Editing an antibody Fv against a fungal methyltransferase

The target is an S-adenosyl-L-methionine-dependent methyltransferase from Apiospora kogelbergensis, possibly just one domain of it.

Target sequence: MASSNDTPRIVELAAQISVSVNEMQKRLSDQGMPSPTFGEDSPQSFPIDLHSLRFQILDATAELNEVLSSRRSGA

Starting Fv, numbered sequentially along each chain: VH: EVQLVESGAEVKKPGSSVKVSCKASGGTDDDYLWTWVRQAPGQGLEWVGGFDDYDRTPNYAQKFQGRVTITADESTSTAYMELTSLTSEDTAVYYCARESYGSSHLSIPWGQGTLVTVSS VL: DIQLTQSPSSLSASVGDRVTITCQASQDIIYFLNWYQQKPGKAPNLLIYDATNLQTGVPSRFRGSGSGTDFTFTISSLQPEDIATYYCQQDFKMPYTFGQGTRLEIK

Predicted structure:
């Protein structure tokens, strides 16, 4: 095997999402807050110190969704 | 394209307060994190604090805790940073930035900077 | 607070050279490390976010790599307009922090 494989973007996105969600859940648990759900006991807002984690997760999921939903690559 | 425009330069005496404004063109009801960063003459960048527009809460670096207040007005797309009990060590250019989850992961626009000079 | 240490603090290089700047975090920040360029008298300009992602409109000669505590910023072929100070910045945990900066000069 003369070359190494680069990680495909969708695999990279999945790994980034998983790591960020786990860190977010750890911080929510450390603060005594519930995990987000569609239920009534879901947090109404997130602490500001979760901002980067939340934005990265939302950003990565949006990219993944767009890539998998497109009939044409790119966009 | 989002642009941030800050208020004009200020000259202040020690012990007084300053309030710098930062107005964004465009965008309402999006998730934002307003960020304030300062830079003393010839020095590096220092994070002052931020204000999450979604949950409407601030977070401040420890050295500014108790002296800084960061707020935002959604109706005017304007953030404010007020720093009290000024000393000469607060002489710096104060930058605002606005991080957003939005169209295409694009941008953290920055204001042009506001020079605050604290001298007797 | 998470301390970021950049190396070197300053460097001179010729047009066309490969330039490398490193940033070491005092604790694991996963990939929450950004790179900024600041030219004299101007606001900082984001080049790379989350360690490896090139911001829109930034030339492809700029690259970021690394995760955890060790991060690298590279300019593959230095151009005259790249004269600036470069900062790493972590947004893993508040308070956000910057490296001390690396001043880049062209010979």
């Amino acid at each position: 095997m003369a070359s190494s494989n680069d990680t495909p973007r969708i695999v990279e996105l999945a790994a980034q999402i998983s790591v960020s969600v786990n860190e977010m859940q750890k911080r929510l648990s450390d603060q005594g807050m519930p995990s987000p759900t569609f239920g009534e006991d879901s947090p109404q807002s997130f602490p500001i110190d979760l901002h980067s984690l939340r934005f990265q997760i939302l950003d990565a999921t949006a990219e993944l969704n767009e890539v998998l939903s497109s009939r044409r690559s790119g966009a | 394209e989002v642009q941030l425009v800050e208020s004009g330069a200020e000259v202040k005496k020690p012990g007084s307060s300053v309030k710098v404004s930062c107005k964004a063109s465009g965008g309402t009801d999006d998730d934002y994190l307003w960020t304030w960063v300062r830079q003393a003459p010839g020095q590096g960048l220092e994070w002052v604090g931020g204000f999450d527009d979604y949950d409407r809460t601030p977070n401040y670096a420890q050295k500014f805790q108790g002296r800084v207040t960061i707020t935002a007005d959604e109706s005017t797309s304007t953030a404010y940073m007020e720093l009290t009990s000024l000393t000469s060590e607060d002489t710096a250019v104060y930058y605002c930035a606005r991080e957003s989850y939005g169209s295409s992961h694009l941008s953290i626009p920055w204001g042009q900077g506001t020079l605050v000079t604290v001298s007797s | 607070d998470i301390q970021l240490t950049q190396s070197p603090s300053s460097l001179s290089a010729s047009v066309g050279d490969r330039v490398t700047i490193t940033c070491q975090a005092s604790q694991d920040i996963i990939y929450f490390l950004n790179w900024y360029q600041q030219k004299p008298g101007k606001a900082p300009n984001l080049l790379i976010y989350d360690a490896t992602n090139l911001q829109t409109g930034v030339p492809s000669r700029f690259r970021g790599s690394g995760s955890g505590t060790d991060f690298t910023f590279t300019i593959s072929s230095l151009q005259p307009e790249d004269i600036a100070t470069y900062y790493c910045q972590q947004d893993f945990k508040m308070p956000y922090t910057f490296g001390q900066g690396t001043r880049l000069e062209i010979k």

All structures and binding outcomes here are computed predictions, and none has been measured in an assay.

Probably, Y to G at heavy-chain position 101 with Y to F at light-chain position 96 leaves the binder holding the target less tightly. In the reference, so far the starting design, heavy-chain Y101 in CDR-H3 lies against target F55, L58 and D59, and light-chain Y96 hydrogen bonds to target S52. The variant cannot be placed reliably. Losing either the ring or the hydroxyl could be responsible.

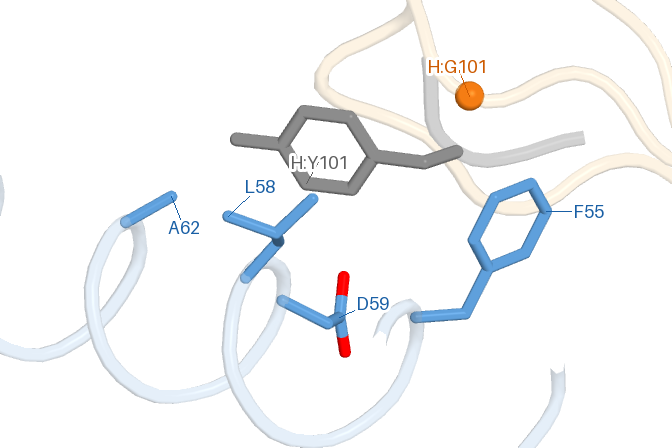
Heavy-chain Y to G at 101, overlaid on the reference pose by target F55, L58 and D59, with the old side chain gray, the new orange and the target blue. Only one of the repeated predictions is pictured each time, with dashes for its possible hydrogen bonds; the text follows the consensus of the predictions, so the two can differ.

Next is L to I at heavy-chain position 33 with G to E at heavy-chain position 50. Predicted call: greatly reduces binding. Heavy-chain L33 rests against target I48 and H51, while G50 only grazes that same I48. No dependable pose emerges. Isoleucine branches closer to the backbone, and glutamate brings bulk and charge beside a hydrophobic residue, so either may fit poorly.

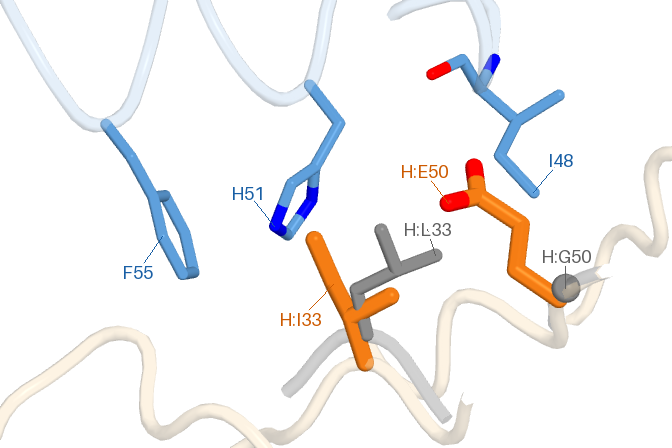
Heavy-chain L to I at 33 and G to E at 50, overlaid on the reference pose by target I48 and H51.

After F to I at light-chain position 92 and Y to F at light-chain position 96, the predicted interface is much less stable. In CDR-L3, F92 lies against target E23, and its backbone hydrogen bonds to target R27. The variant gives up that ring along with the hydroxyl that reaches target S52, and its placement is uncertain. The edit at 96 is again paired, so its own cost is unknown.

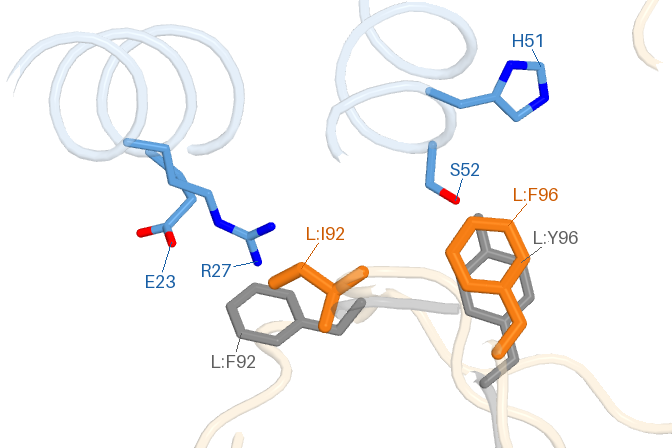
Light-chain F to I at 92 and Y to F at 96, with target E23, R27 and S52.

D to L at heavy-chain position 31 with Y to N at light-chain position 49 probably leaves binding far weaker. Heavy-chain D31 forms a salt bridge with target R54 and touches target F55, whereas the framework residue light-chain Y49 hardly reaches target D59. With no trustworthy pose to inspect, I suspect the salt bridge, which leucine cannot make.

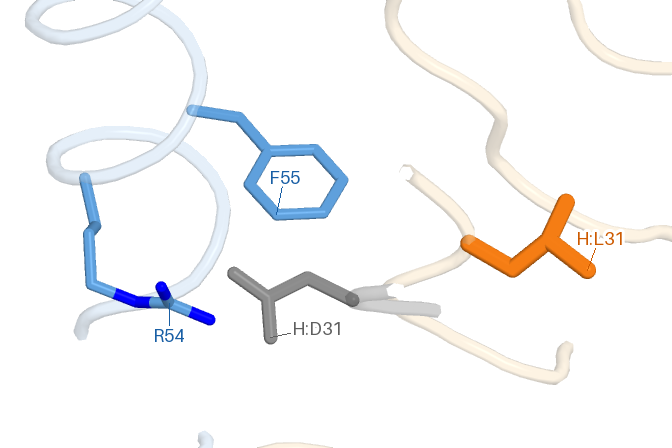
Heavy-chain D to L at 31, overlaid on the reference pose by target R54 and F55.

Take G to R at heavy-chain position 50 with F to N at light-chain position 32. Predicted call: sharply reduces binding. Light-chain F32 sits against S52, L53 and Q56 on a target helix, and a small polar asparagine would cover that patch poorly. Arginine may also crowd target I48. The variant finds no convincing pose, leaving both explanations open.

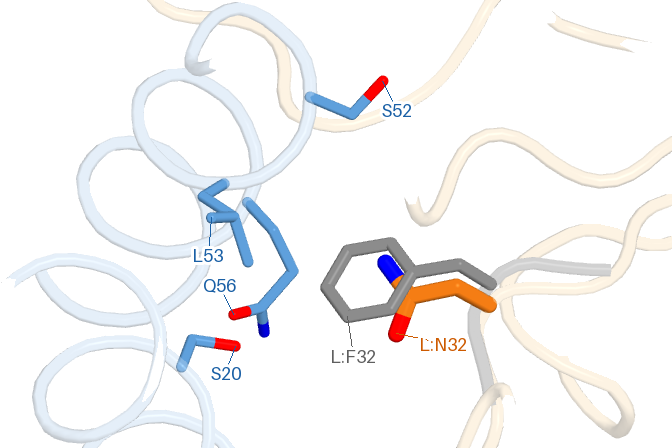
Light-chain F to N at 32, overlaid on the reference pose by target S52, L53 and Q56.

The modelled interface after E to D at heavy-chain position 99 and N to R at light-chain position 53 is more stable. Heavy-chain E99 only skims target H51 and F55, but the shorter aspartate hydrogen bonds to H51. In CDR-L2, the old asparagine scarcely meets target R9, while arginine lies against it and forms a salt bridge with target E63. These gains seem to outweigh the like charges now close together (light-chain R53 by target R9, light-chain D50 by target D59) and heavy-chain Y101 losing touch with D59. Both edits carry forward into the new reference.

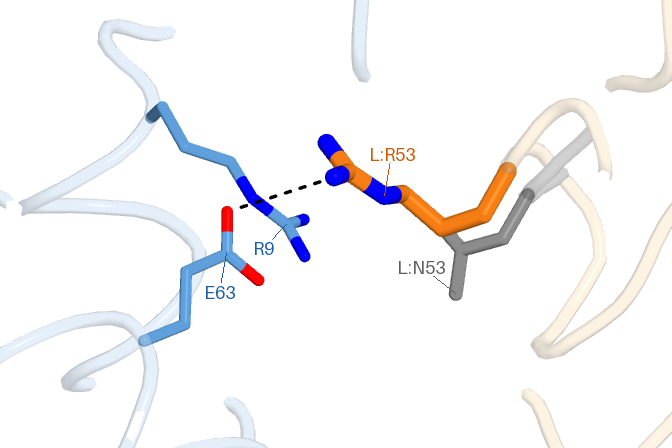
Light-chain N to R at 53, with target R9 and E63.

Probably, D to W at heavy-chain position 99 with K to G at light-chain position 93 loosens binding. Tryptophan gives up the hydrogen bond to target H51 and only brushes target I48, and glycine loses the lysine's faint contact with target R27. The pose shifts, bringing heavy-chain Y101 against target H51 and S52 but breaking the salt bridge from heavy-chain D31 to target R54. The large ring may be hard to accommodate.

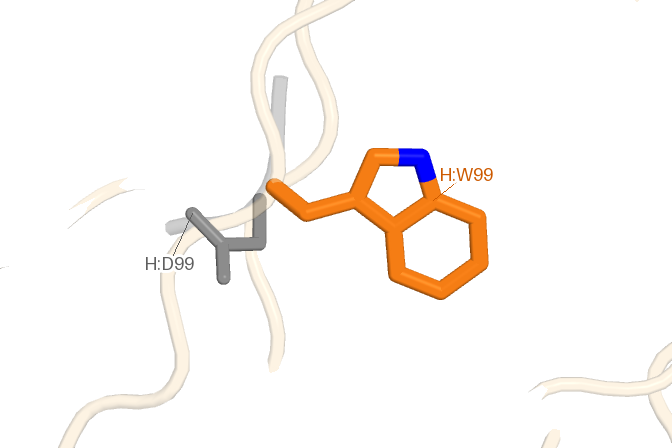
Heavy-chain D to W at 99, with the old binder overlaid on the new pose and no target residue near enough to draw.

Now L to Y at heavy-chain position 33 with G to T at heavy-chain position 102. Predicted call: greatly reduces binding. Tyrosine needs more room than the leucine against target I48 and H51, and threonine adds a side chain where glycine passes by target F55, L58 and D59. Crowding is plausible at either site, though the pose is too uncertain to show it.

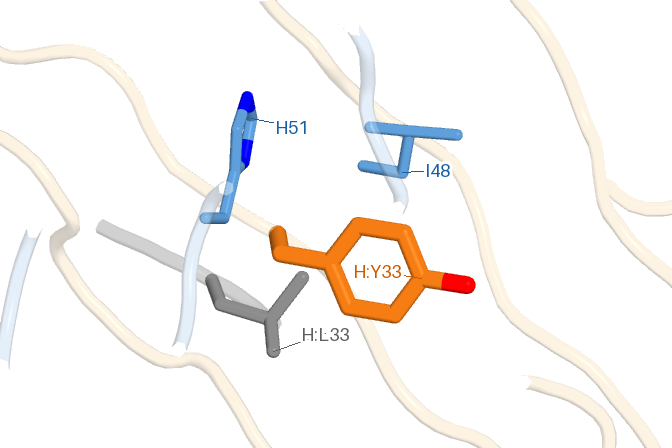
Heavy-chain L to Y at 33, with target I48 and H51.

With D to T at light-chain position 91 and K to N at light-chain position 93, the interface is predicted to be less stable. Threonine keeps the backbone hydrogen bond to target S52 but loses the aspartate's snug contact there. Asparagine gains a hydrogen bond to target R27. Farther off, heavy-chain D31 lets go of target R54 and F55, and light-chain R53 leaves target R9, which may cost more than the new contacts repay.

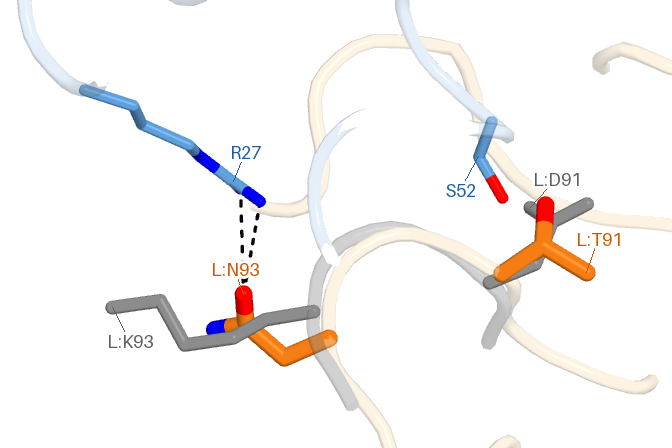
Light-chain D to T at 91 and K to N at 93, with target R27 and S52.

S to L at heavy-chain position 104 with R to Y at light-chain position 53 probably makes binding much weaker. Heavy-chain S104 nestles against target S52, F55 and Q56, where leucine may be too big. Tyrosine cannot keep the arginine's salt bridge to target E63. No reliable pose remains to tell these effects apart.

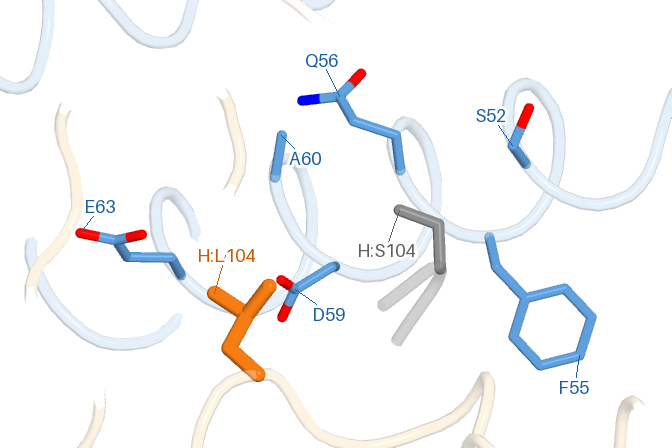
Heavy-chain S to L at 104, overlaid on the reference pose by target S52, F55 and Q56.

Then comes D to F at heavy-chain position 55 with Y to F at light-chain position 31. Predicted call: greatly enhances binding. The CDR-H2 aspartate only skirts the target stretch from S45 to I48, whereas phenylalanine settles against target S45, F46 and R54. An aromatic ring suits both a neighbouring phenylalanine and an arginine's flat face. Light-chain F31 stays against target Q16 and Q56 but gives up the tyrosine's hydrogen bonds to S20, Q56 and the Q16 backbone. The heavy-chain G102 backbone also gains a hydrogen bond to target D59, and light-chain D50 no longer sits near that like charge. The new ring is a tempting explanation, but the edits are not separated, and both enter the reference.

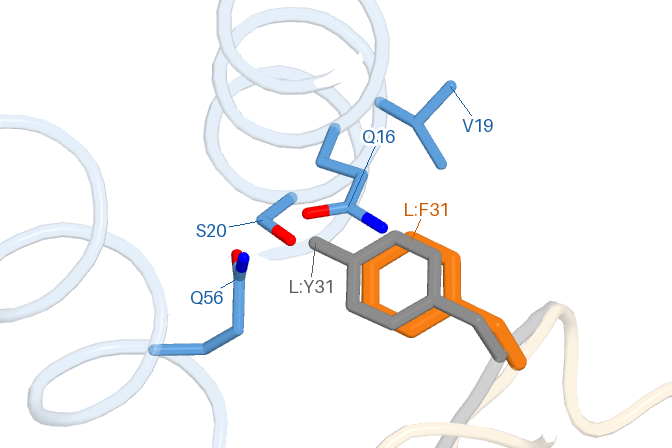
Light-chain Y to F at 31, with target Q16, S20 and Q56.

The computed interface after G to T at heavy-chain position 102 and S to R at heavy-chain position 107 is less stable. Threonine loses the glycine's backbone hydrogen bond to target D59, and heavy-chain D99 comes away from target F55. Arginine merely grazes that F55, where serine had no lasting contact. Glycine may allow a loop shape that threonine resists, which would also fit its earlier replacement.

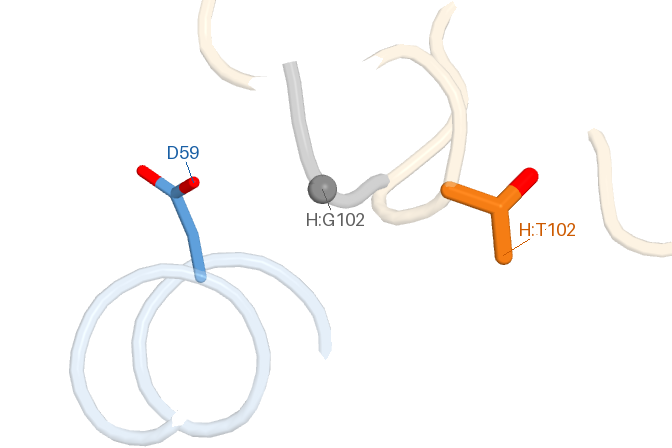
Heavy-chain G to T at 102, with target D59.

Probably, S to P at heavy-chain position 103 with Y to W at light-chain position 96 leaves the binder gripping far less tightly. Proline loses the serine's slight contact with target D59. Tryptophan presses against target H51, which the tyrosine by now only brushes, and heavy-chain Y101 gains a hydrogen bond there. However, heavy-chain D31 and heavy-chain F55 both lose target R54. A stiffer loop or a bulkier ring could be pulling them away.

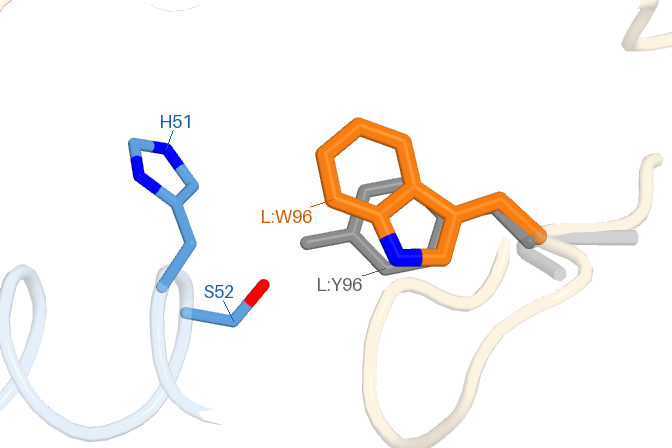
Light-chain Y to W at 96, with target H51 and S52.

Consider S to R at heavy-chain position 107 with I to K at light-chain position 30. Predicted call: binding stays about the same. Neither residue at 107 holds a contact, and lysine lies against target V19 as isoleucine does, presumably through its hydrocarbon stem. Heavy-chain F55 loses target R54 and heavy-chain G102 loses its hydrogen bond, with no evident cost, so neither contact looks essential alone. The reference is unchanged. Since arginine at 107 is tolerated here, threonine at 102 is the likelier problem in their earlier pairing.

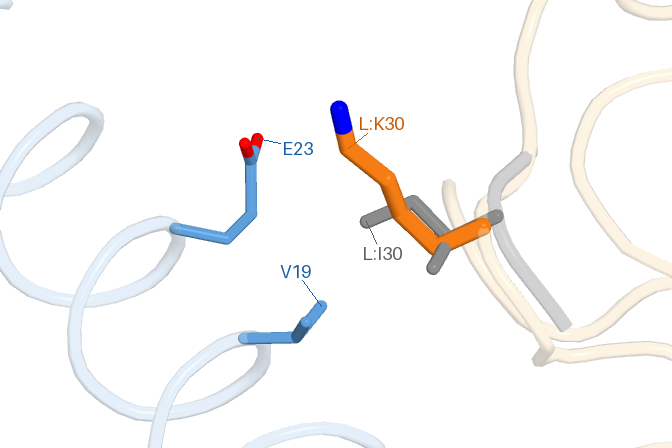
Light-chain I to K at 30, with target V19 and E23.

After Y to F at heavy-chain position 101 and F to V at light-chain position 31, the predicted interface is less stable. The pose shifts, and the ring at 101 moves from target F55 and L58 to F46, H51 and R54. Valine still meets target Q16 and Q56, but heavy-chain D31 loses its salt bridge and heavy-chain L33 leaves target H51. The new arrangement seems a poorer fit, and either edit could cause it.

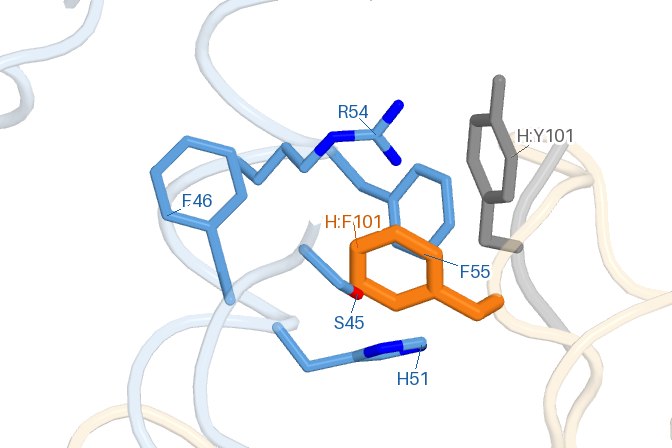
Heavy-chain Y to F at 101, with the old binder overlaid on the new pose by target F46, H51, R54 and F55.

Y to W at heavy-chain position 101 with F to Y at light-chain position 31 probably weakens binding. Tryptophan keeps the contacts with target F55 and L58, and the restored tyrosine recovers its hydrogen bonds to target Q16, S20 and Q56. The contacts do not explain the drop. Tryptophan may fit less well, or burying the hydroxyl may cost more than its bonds return.

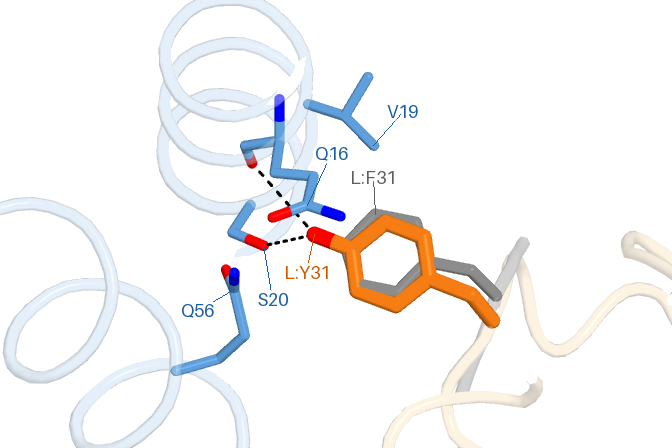
Light-chain F to Y at 31, with target Q16, S20 and Q56.

Here is F to Y at light-chain position 32 with R to Y at light-chain position 53. Predicted call: reduces binding. Y32 keeps the phenylalanine's contacts and adds a hydrogen bond to target S20. Y53 replaces the like-charge pairing at target R9 with hydrogen bonds to R9, E12 and Q16. This all looks favorable, so the contacts again leave the outcome unexplained.

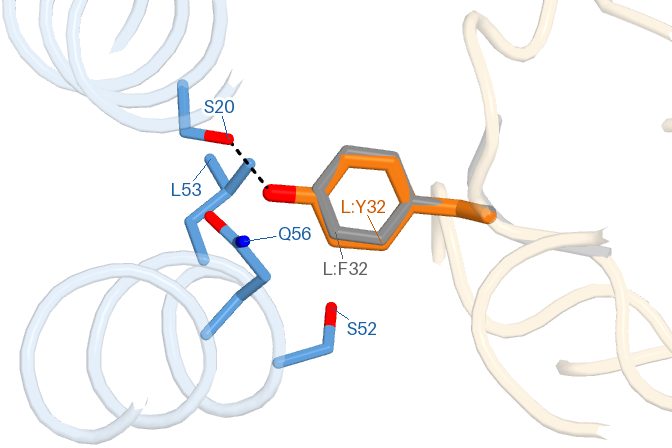
Light-chain F to Y at 32, with target S20, S52, L53 and Q56.

The best design overall carries D to F at 55 and E to D at 99 in the heavy chain, and Y to F at 31 and N to R at 53 in the light chain. It is predicted to bind far better than the start, with moderate confidence in its interface. Heavy-chain D99 now rests against target F55, and the hydrogen bond to target H51 and salt bridge to target E63 seen earlier no longer show.

Final Fv: VH: EVQLVESGAEVKKPGSSVKVSCKASGGTDDDYLWTWVRQAPGQGLEWVGGFDDYFRTPNYAQKFQGRVTITADESTSTAYMELTSLTSEDTAVYYCARDSYGSSHLSIPWGQGTLVTVSS VL: DIQLTQSPSSLSASVGDRVTITCQASQDIIFFLNWYQQKPGKAPNLLIYDATRLQTGVPSRFRGSGSGTDFTFTISSLQPEDIATYYCQQDFKMPYTFGQGTRLEIK

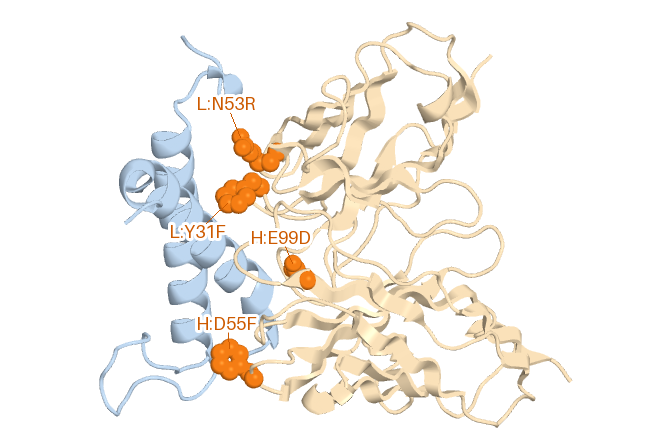
The final complex, with the target pale blue, the binder pale orange and the side chains that differ from the start as orange spheres.

For this target, the predictions favor close-fitting hydrophobic side chains with a few polar anchors, bearing in mind that every edit comes paired. On the heavy chain, that means aspartate at 31 for target R54, leucine at 33 for I48 and H51, phenylalanine at 55 for S45, F46 and R54, and tyrosine at 101 for F55 and L58. Small residues are favored nearby: glycine at 50 and 102, aspartate at 99 and serine at 104.

On the light chain, they favor phenylalanines at 31 and 32 against target Q16, S52, L53 and Q56, arginine at 53 by R9, aspartate at 91 by S52, phenylalanine at 92 by E23 and tyrosine at 96. Light-chain 30 and heavy-chain 107 appear tolerant. They argue against bulk or proline in the middle of CDR-H3, against changes that pull heavy-chain D31 off target R54, and against assuming that extra hydrogen bonds make a better design.